Q: Which surface does this minibinder cover? The target is a CDI immunity protein domain-containing protein from Pasteurella.

Target sequence: MKYLYELKNNFENKKAFDLYYALKEILKEKRMSFNEIIFEFSQGLSVISGAYTILLDEDWDTPSDYGTVEIYIGETSTILDIETYVLLVESVCENYLNYHPEDKERIDKYIDKINERYAEFFDK

Starting binder: SKEKEKKIKKAEEDIARLKKWEKHYADRYLDLEVKIADVENEIENGNASDETIEKLFKLKARKDKAADVYDAVQLLIAMFERKLAKL

A: The binder's two helices lie across the target's strands, over I48, T53, L55, E70 and Y72, and reach the neighboring loops, including an acidic stretch beside W60. All structures here are computed, and changes in binding come from a model's assessment of each predicted interface, not from measurement.

Q: Taking the starting binder as the incumbent, what does R62->Y/F80->M do in its second helix?

A: The variant is a poorer predicted binder. Tyrosine keeps R62's contact with target L45 but loses target W60 and the hydrogen bond to Q43. Methionine still meets target Y72 and E75, as F80 does. The losses at 62 look the likelier cause, though neither replacement is tested alone.

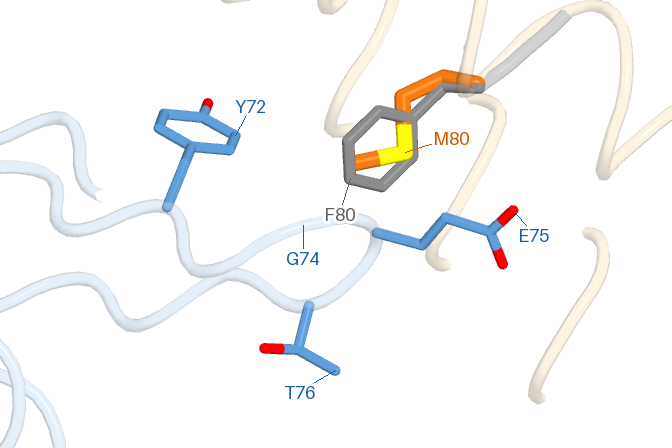
F80->M near target Y72 and E75, with the old side chain gray, the new one orange and target residues blue. Only one of the repeated predictions is pictured each time, with dashes for its possible hydrogen bonds; the discussion ignores those that don't recur across predictions.

Q: And M79->V/K83->E, toward the end of that helix?

A: Predicted binding is about the same. The shorter valine only grazes target G74 and E75, while glutamate gives up lysine's hydrogen bond to the E75 backbone and brings like charges together. This edge seems tolerant.

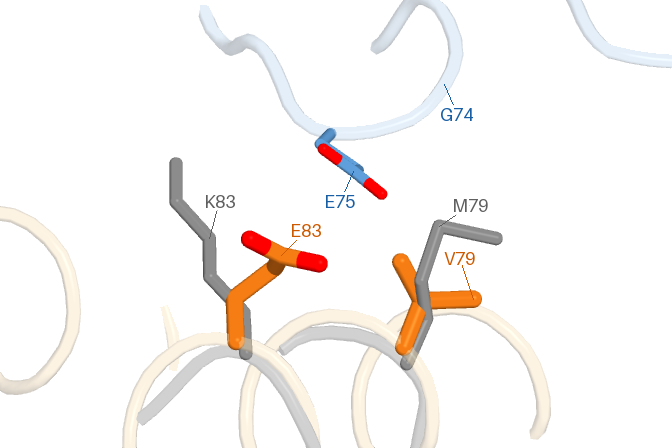
M79->V/K83->E beside target G74 and E75.

Q: What about V69->T, midway along the second helix?

A: It is predicted to improve binding, and becomes the incumbent. Valine rests against target S46 and I48. Threonine, similar in shape, keeps I48 and adds a hydrogen bond to target E58. Its hydroxyl plausibly suits this border between nonpolar strand and acidic loop.

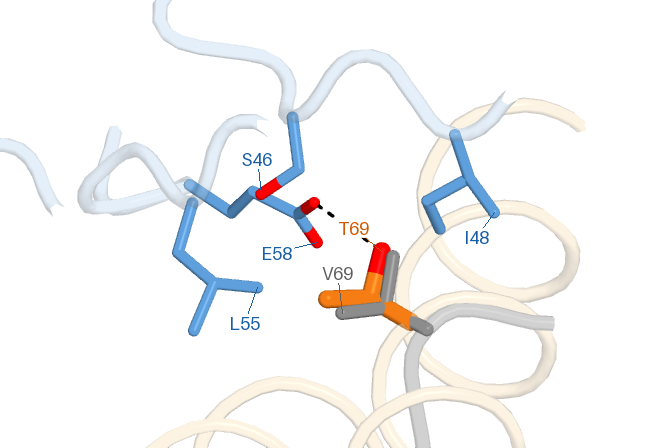
V69->T among target S46, I48, L55 and E58.

Q: How does K20->G/H24->Y fare in the first helix?

A: Predicted binding is far weaker. Position 20 loses its backbone hydrogen bond to target Y66. Tyrosine leaves H24's contact with Y66 and shifts its hydrogen bond from the target's D57 backbone to that of E58. Glycine may also loosen the helix, but the effects cannot be separated.

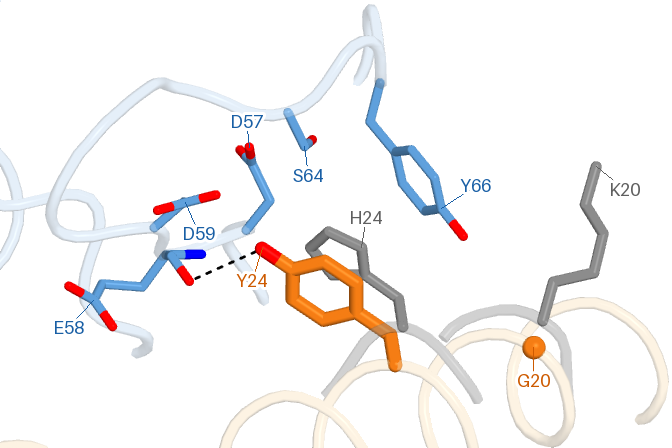
K20->G/H24->Y near target D57, E58 and Y66.

Q: What happens with Y25->F?

A: It scores below the incumbent. Tyrosine hydrogen-bonds to target S46 and the L56 backbone while lying against L55 and E58. Without the hydroxyl, those bonds vanish and the ring hardly reaches these residues, which may be the cost in this setting.

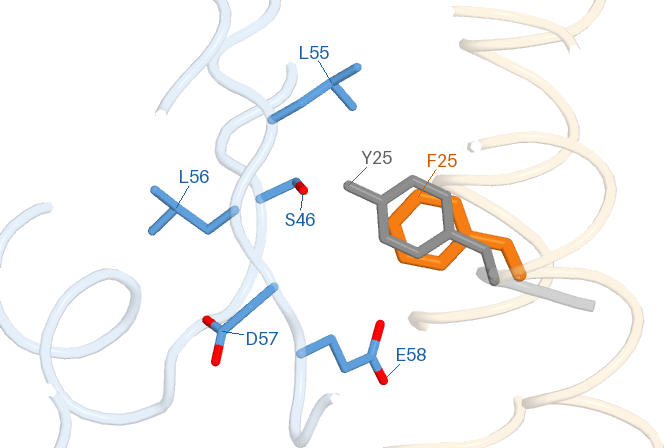
Y25->F near target S46, L55, L56 and E58.

Q: And W21->F, a helical turn earlier?

A: This is a poorer predicted binder. Tryptophan spans target L55, L56, D57, Y66 and E70, and hydrogen-bonds to E70. Phenylalanine loses L56, D57 and that bond, suggesting the site wants both the larger ring system and its NH.

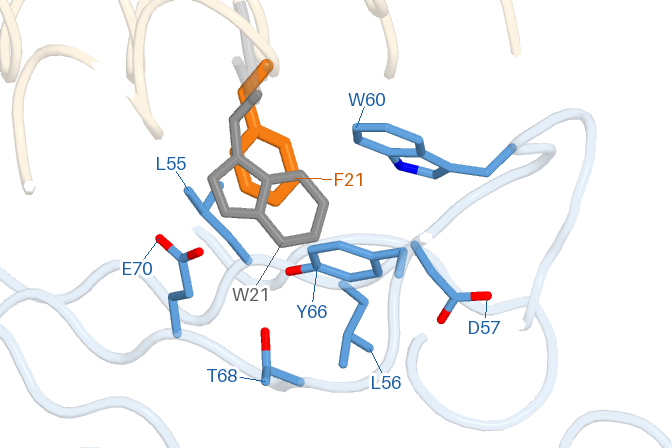
W21->F facing target L55, L56, D57, Y66 and E70.

Q: What does L32->R do, further along the first helix?

A: It is predicted to impair binding. Leucine's contact with target W60 gives way to a salt bridge with target D59. A presumably exposed charge pair seems a poor trade for nonpolar cover on the tryptophan.

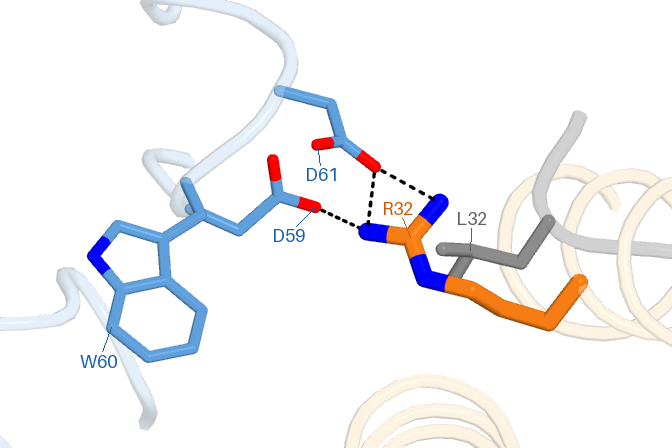
L32->R beside target D59 and W60.

Q: How about R62->I/F80->N?

A: The variant scores far below the incumbent. Isoleucine touches target L45 but loses arginine's links to Q43 and W60. The small, polar asparagine leaves target Y72 and only brushes E75. Both ends of the interface lose contacts, so either replacement could be responsible.

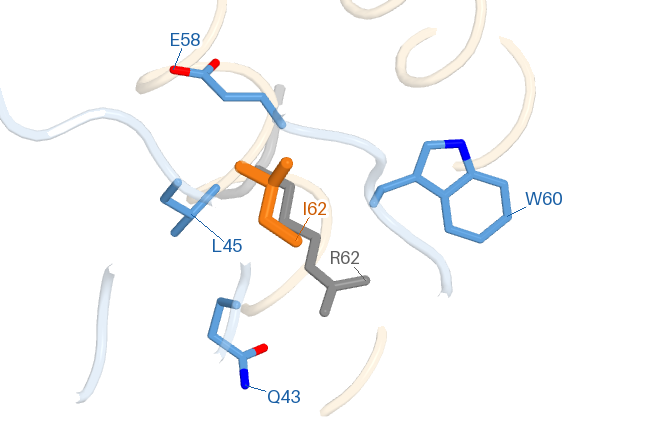
R62->I near target Q43, L45 and W60.

Q: What comes of L76->K/M79->Q in the second helix?

A: Predicted binding is weaker. Both new side chains hydrogen-bond to the target's G74 backbone, and glutamine keeps methionine's contact with E75. Lysine, however, retains only Y72 of leucine's target partners, losing T53. Putting a charge on this largely nonpolar patch may outweigh the new bonds.

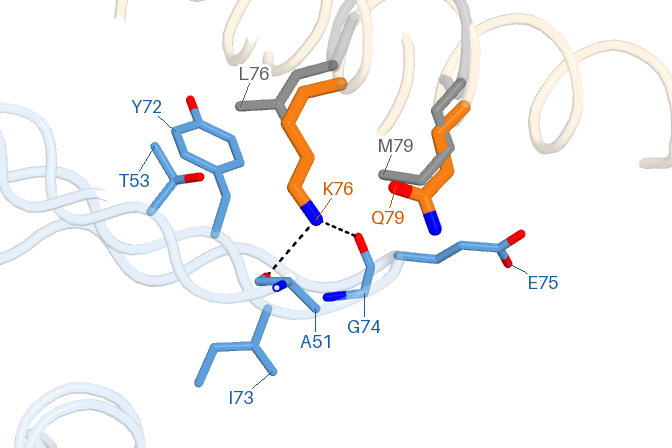
L76->K/M79->Q near target T53, Y72, G74 and E75.

Q: And R17->M in the first helix?

A: It is a much poorer predicted binder. Arginine forms a salt bridge with target E70 and lies against target I79. Methionine still touches E70 but offers no charge and misses I79, so both arginine's charge and its reach probably matter.

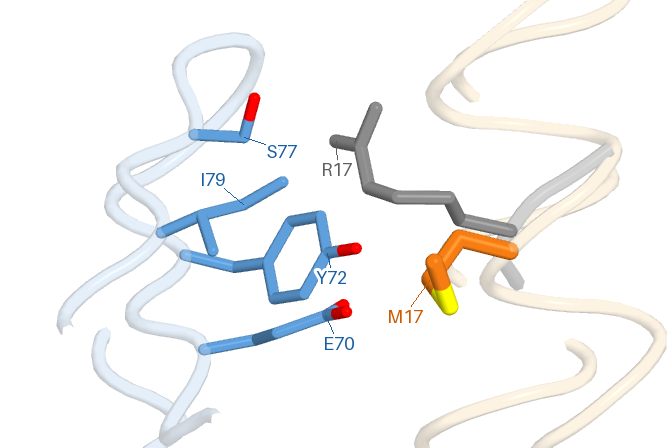
R17->M beside target E70 and I79.

Q: What does K65->T do in the second helix?

A: It is predicted to impair binding severely. Lysine pairs with target E40, runs along L45 and hydrogen-bonds to the S46 backbone. Threonine keeps only a faint touch on L45, apparently too short to do the rest.

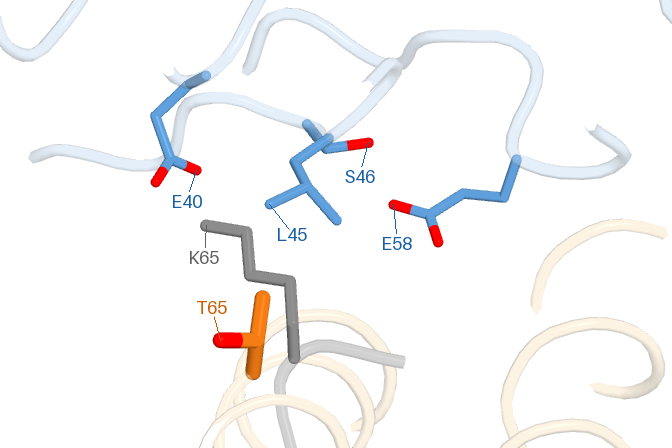
K65->T near target E40, L45 and S46.

Q: How does M79->L compare?

A: It scores level with the incumbent, which stays. Leucine meets target G74 and E75 just as methionine does, consistent with an undemanding position.

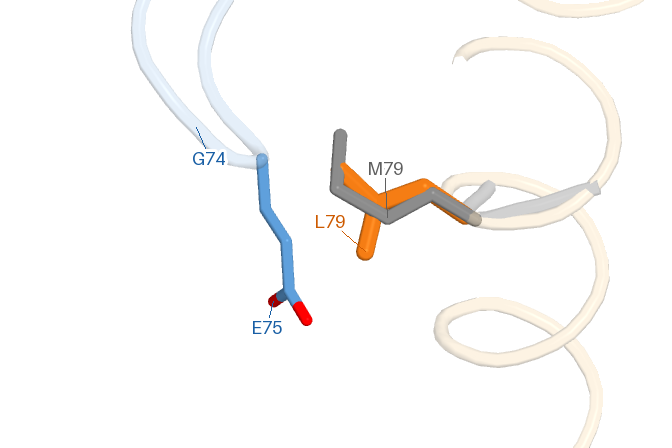
M79->L beside target G74 and E75.

Q: What about R28->P/K83->M, one in each helix?

A: Predicted binding is much weaker. Proline loses arginine's salt bridge to target D59 and scarcely reaches E58. Methionine stays against target E75 without the backbone hydrogen bond. Since losing K83 is tolerated in the earlier pair, proline disturbing the first helix is the likelier explanation.

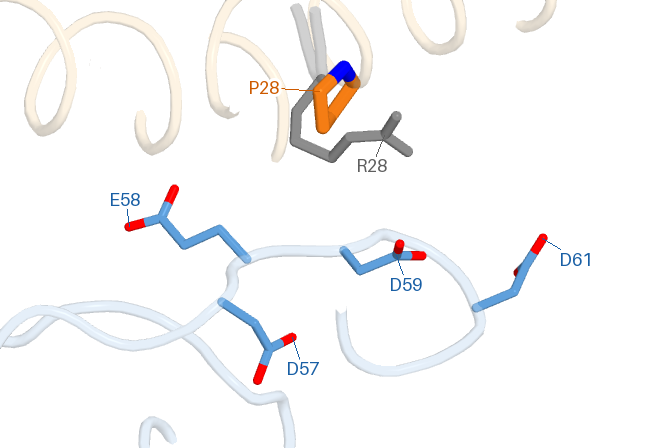
R28->P near target E58 and D59.

Q: And R28->L/L59->V, also one in each helix?

A: This is a better predicted binder, and the new incumbent. Leucine at 28 trades the salt bridge with target D59 for contact with target E58. Binder L59 has no steady partner, whereas valine meets target W60, as binder K35 and K58 now do too. Closer packing around W60 may explain the gain, though neither replacement can take the credit alone.

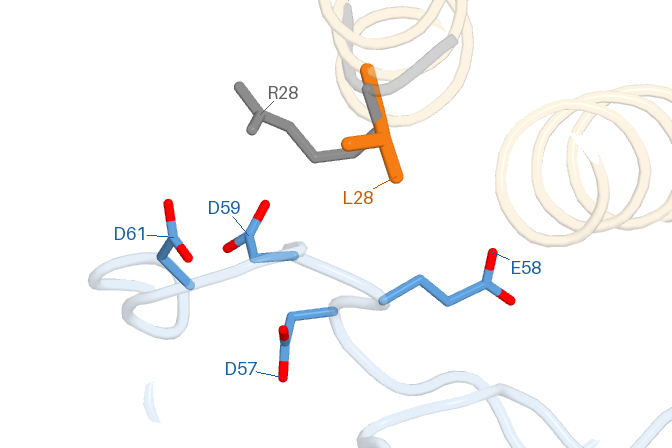
R28->L near target E58 and D59.

Q: What follows from L76->F?

A: It scores well below the incumbent, a large drop. Phenylalanine keeps target T53 and Y72 and adds G74, but binder K35 and V59 lose target W60 at the far end. The local contacts do not explain the result; perhaps the bulkier ring tilts the binder.

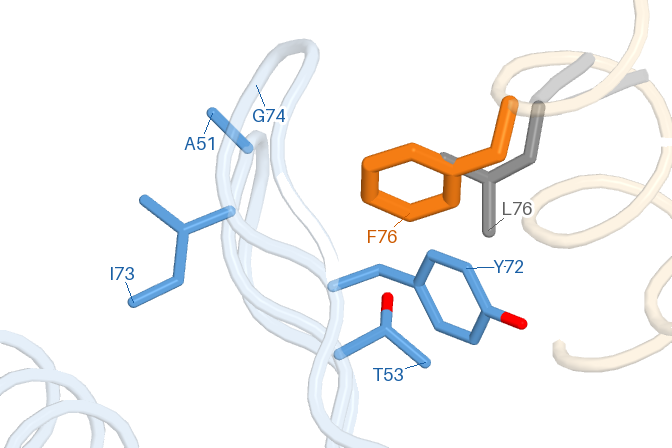
L76->F among target T53, Y72 and G74.

Q: What does Y25->F do on this incumbent?

A: Predicted binding is essentially unchanged, and the incumbent stays. The hydrogen bonds to target S46 and L56 disappear again, as does contact with L55. This time the ring stays against target E58, and binder K65 gains a salt bridge to that residue, possibly compensating. The hydroxyl's value seems to depend on its surroundings.

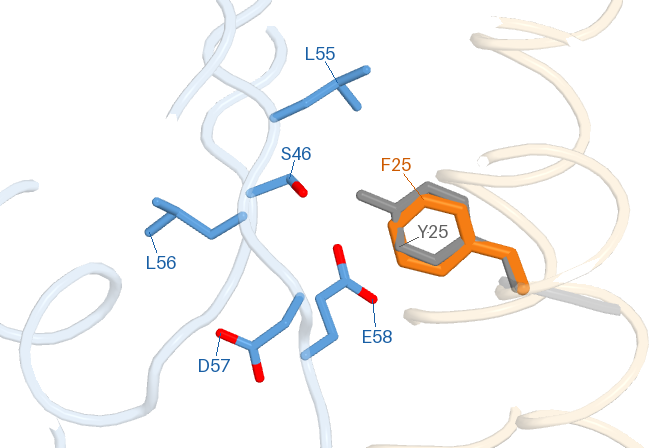
Y25->F near target S46, L55, L56 and E58.

Q: And V73->Y in the second helix?

A: It is a far poorer predicted binder. Valine sits against target L55, but with tyrosine the model cannot place the binder reliably, so there are no new contacts to interpret. The ring may simply not fit.

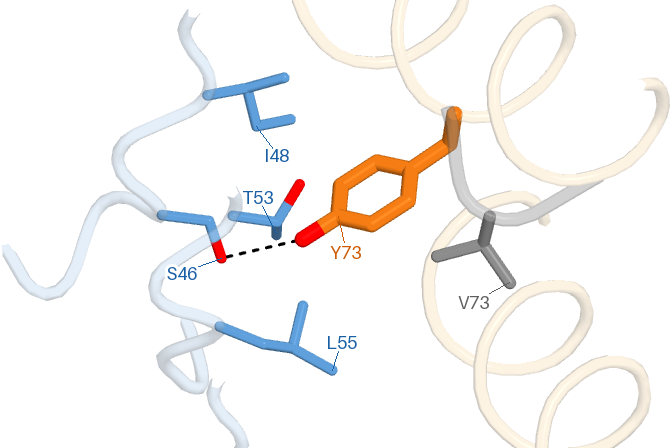
V73->Y near target I48, T53 and L55.

Q: Which design comes out best overall?

A: The one carrying R28->L/L59->V/V69->T. Its predicted binding is far stronger than the starting binder's, and its interface is modelled with confidence.

Final binder: SKEKEKKIKKAEEDIARLKKWEKHYADLYLDLEVKIADVENEIENGNASDETIEKLFKVKARKDKAADTYDAVQLLIAMFERKLAKL

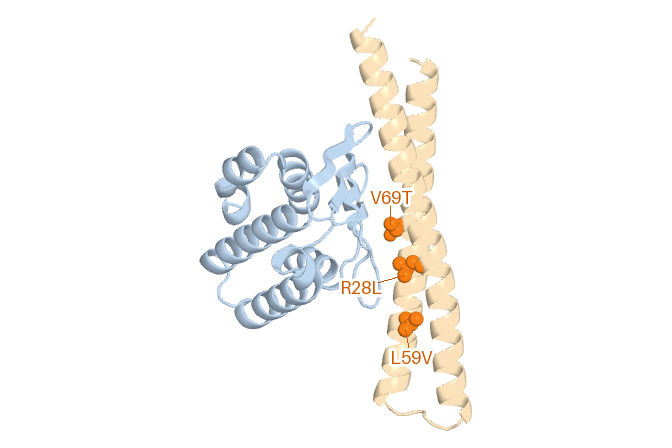
The final complex, with the target pale blue, the binder pale orange and side chains that differ from the start as orange spheres.

Q: What does this target want from a binder?

A: Over the target's strands, the predictions favor arginine at binder position 17 and tryptophan at 21, both engaging target E70, with modest nonpolar side chains at 73 and 76 against target L55, T53 and Y72. Beside the loops, they favor a long lysine at 65 reaching target L45 and the S46 backbone, and threonine at 69 bonding to target E58. Around that glutamate and target W60, they favor nonpolar contact from binder L28, L32 and V59.

Binder K20, H24, R62 and F80 appear worth keeping, though the evidence comes only from paired replacements. Position 79 seems permissive, 83 may be, and tyrosine is the safer choice at 25. The predictions argue against aromatic bulk at 73 or 76, shorter side chains at 17, 21 or 65, trading W60 contact for a salt bridge and, more tentatively, glycine or proline within the first helix.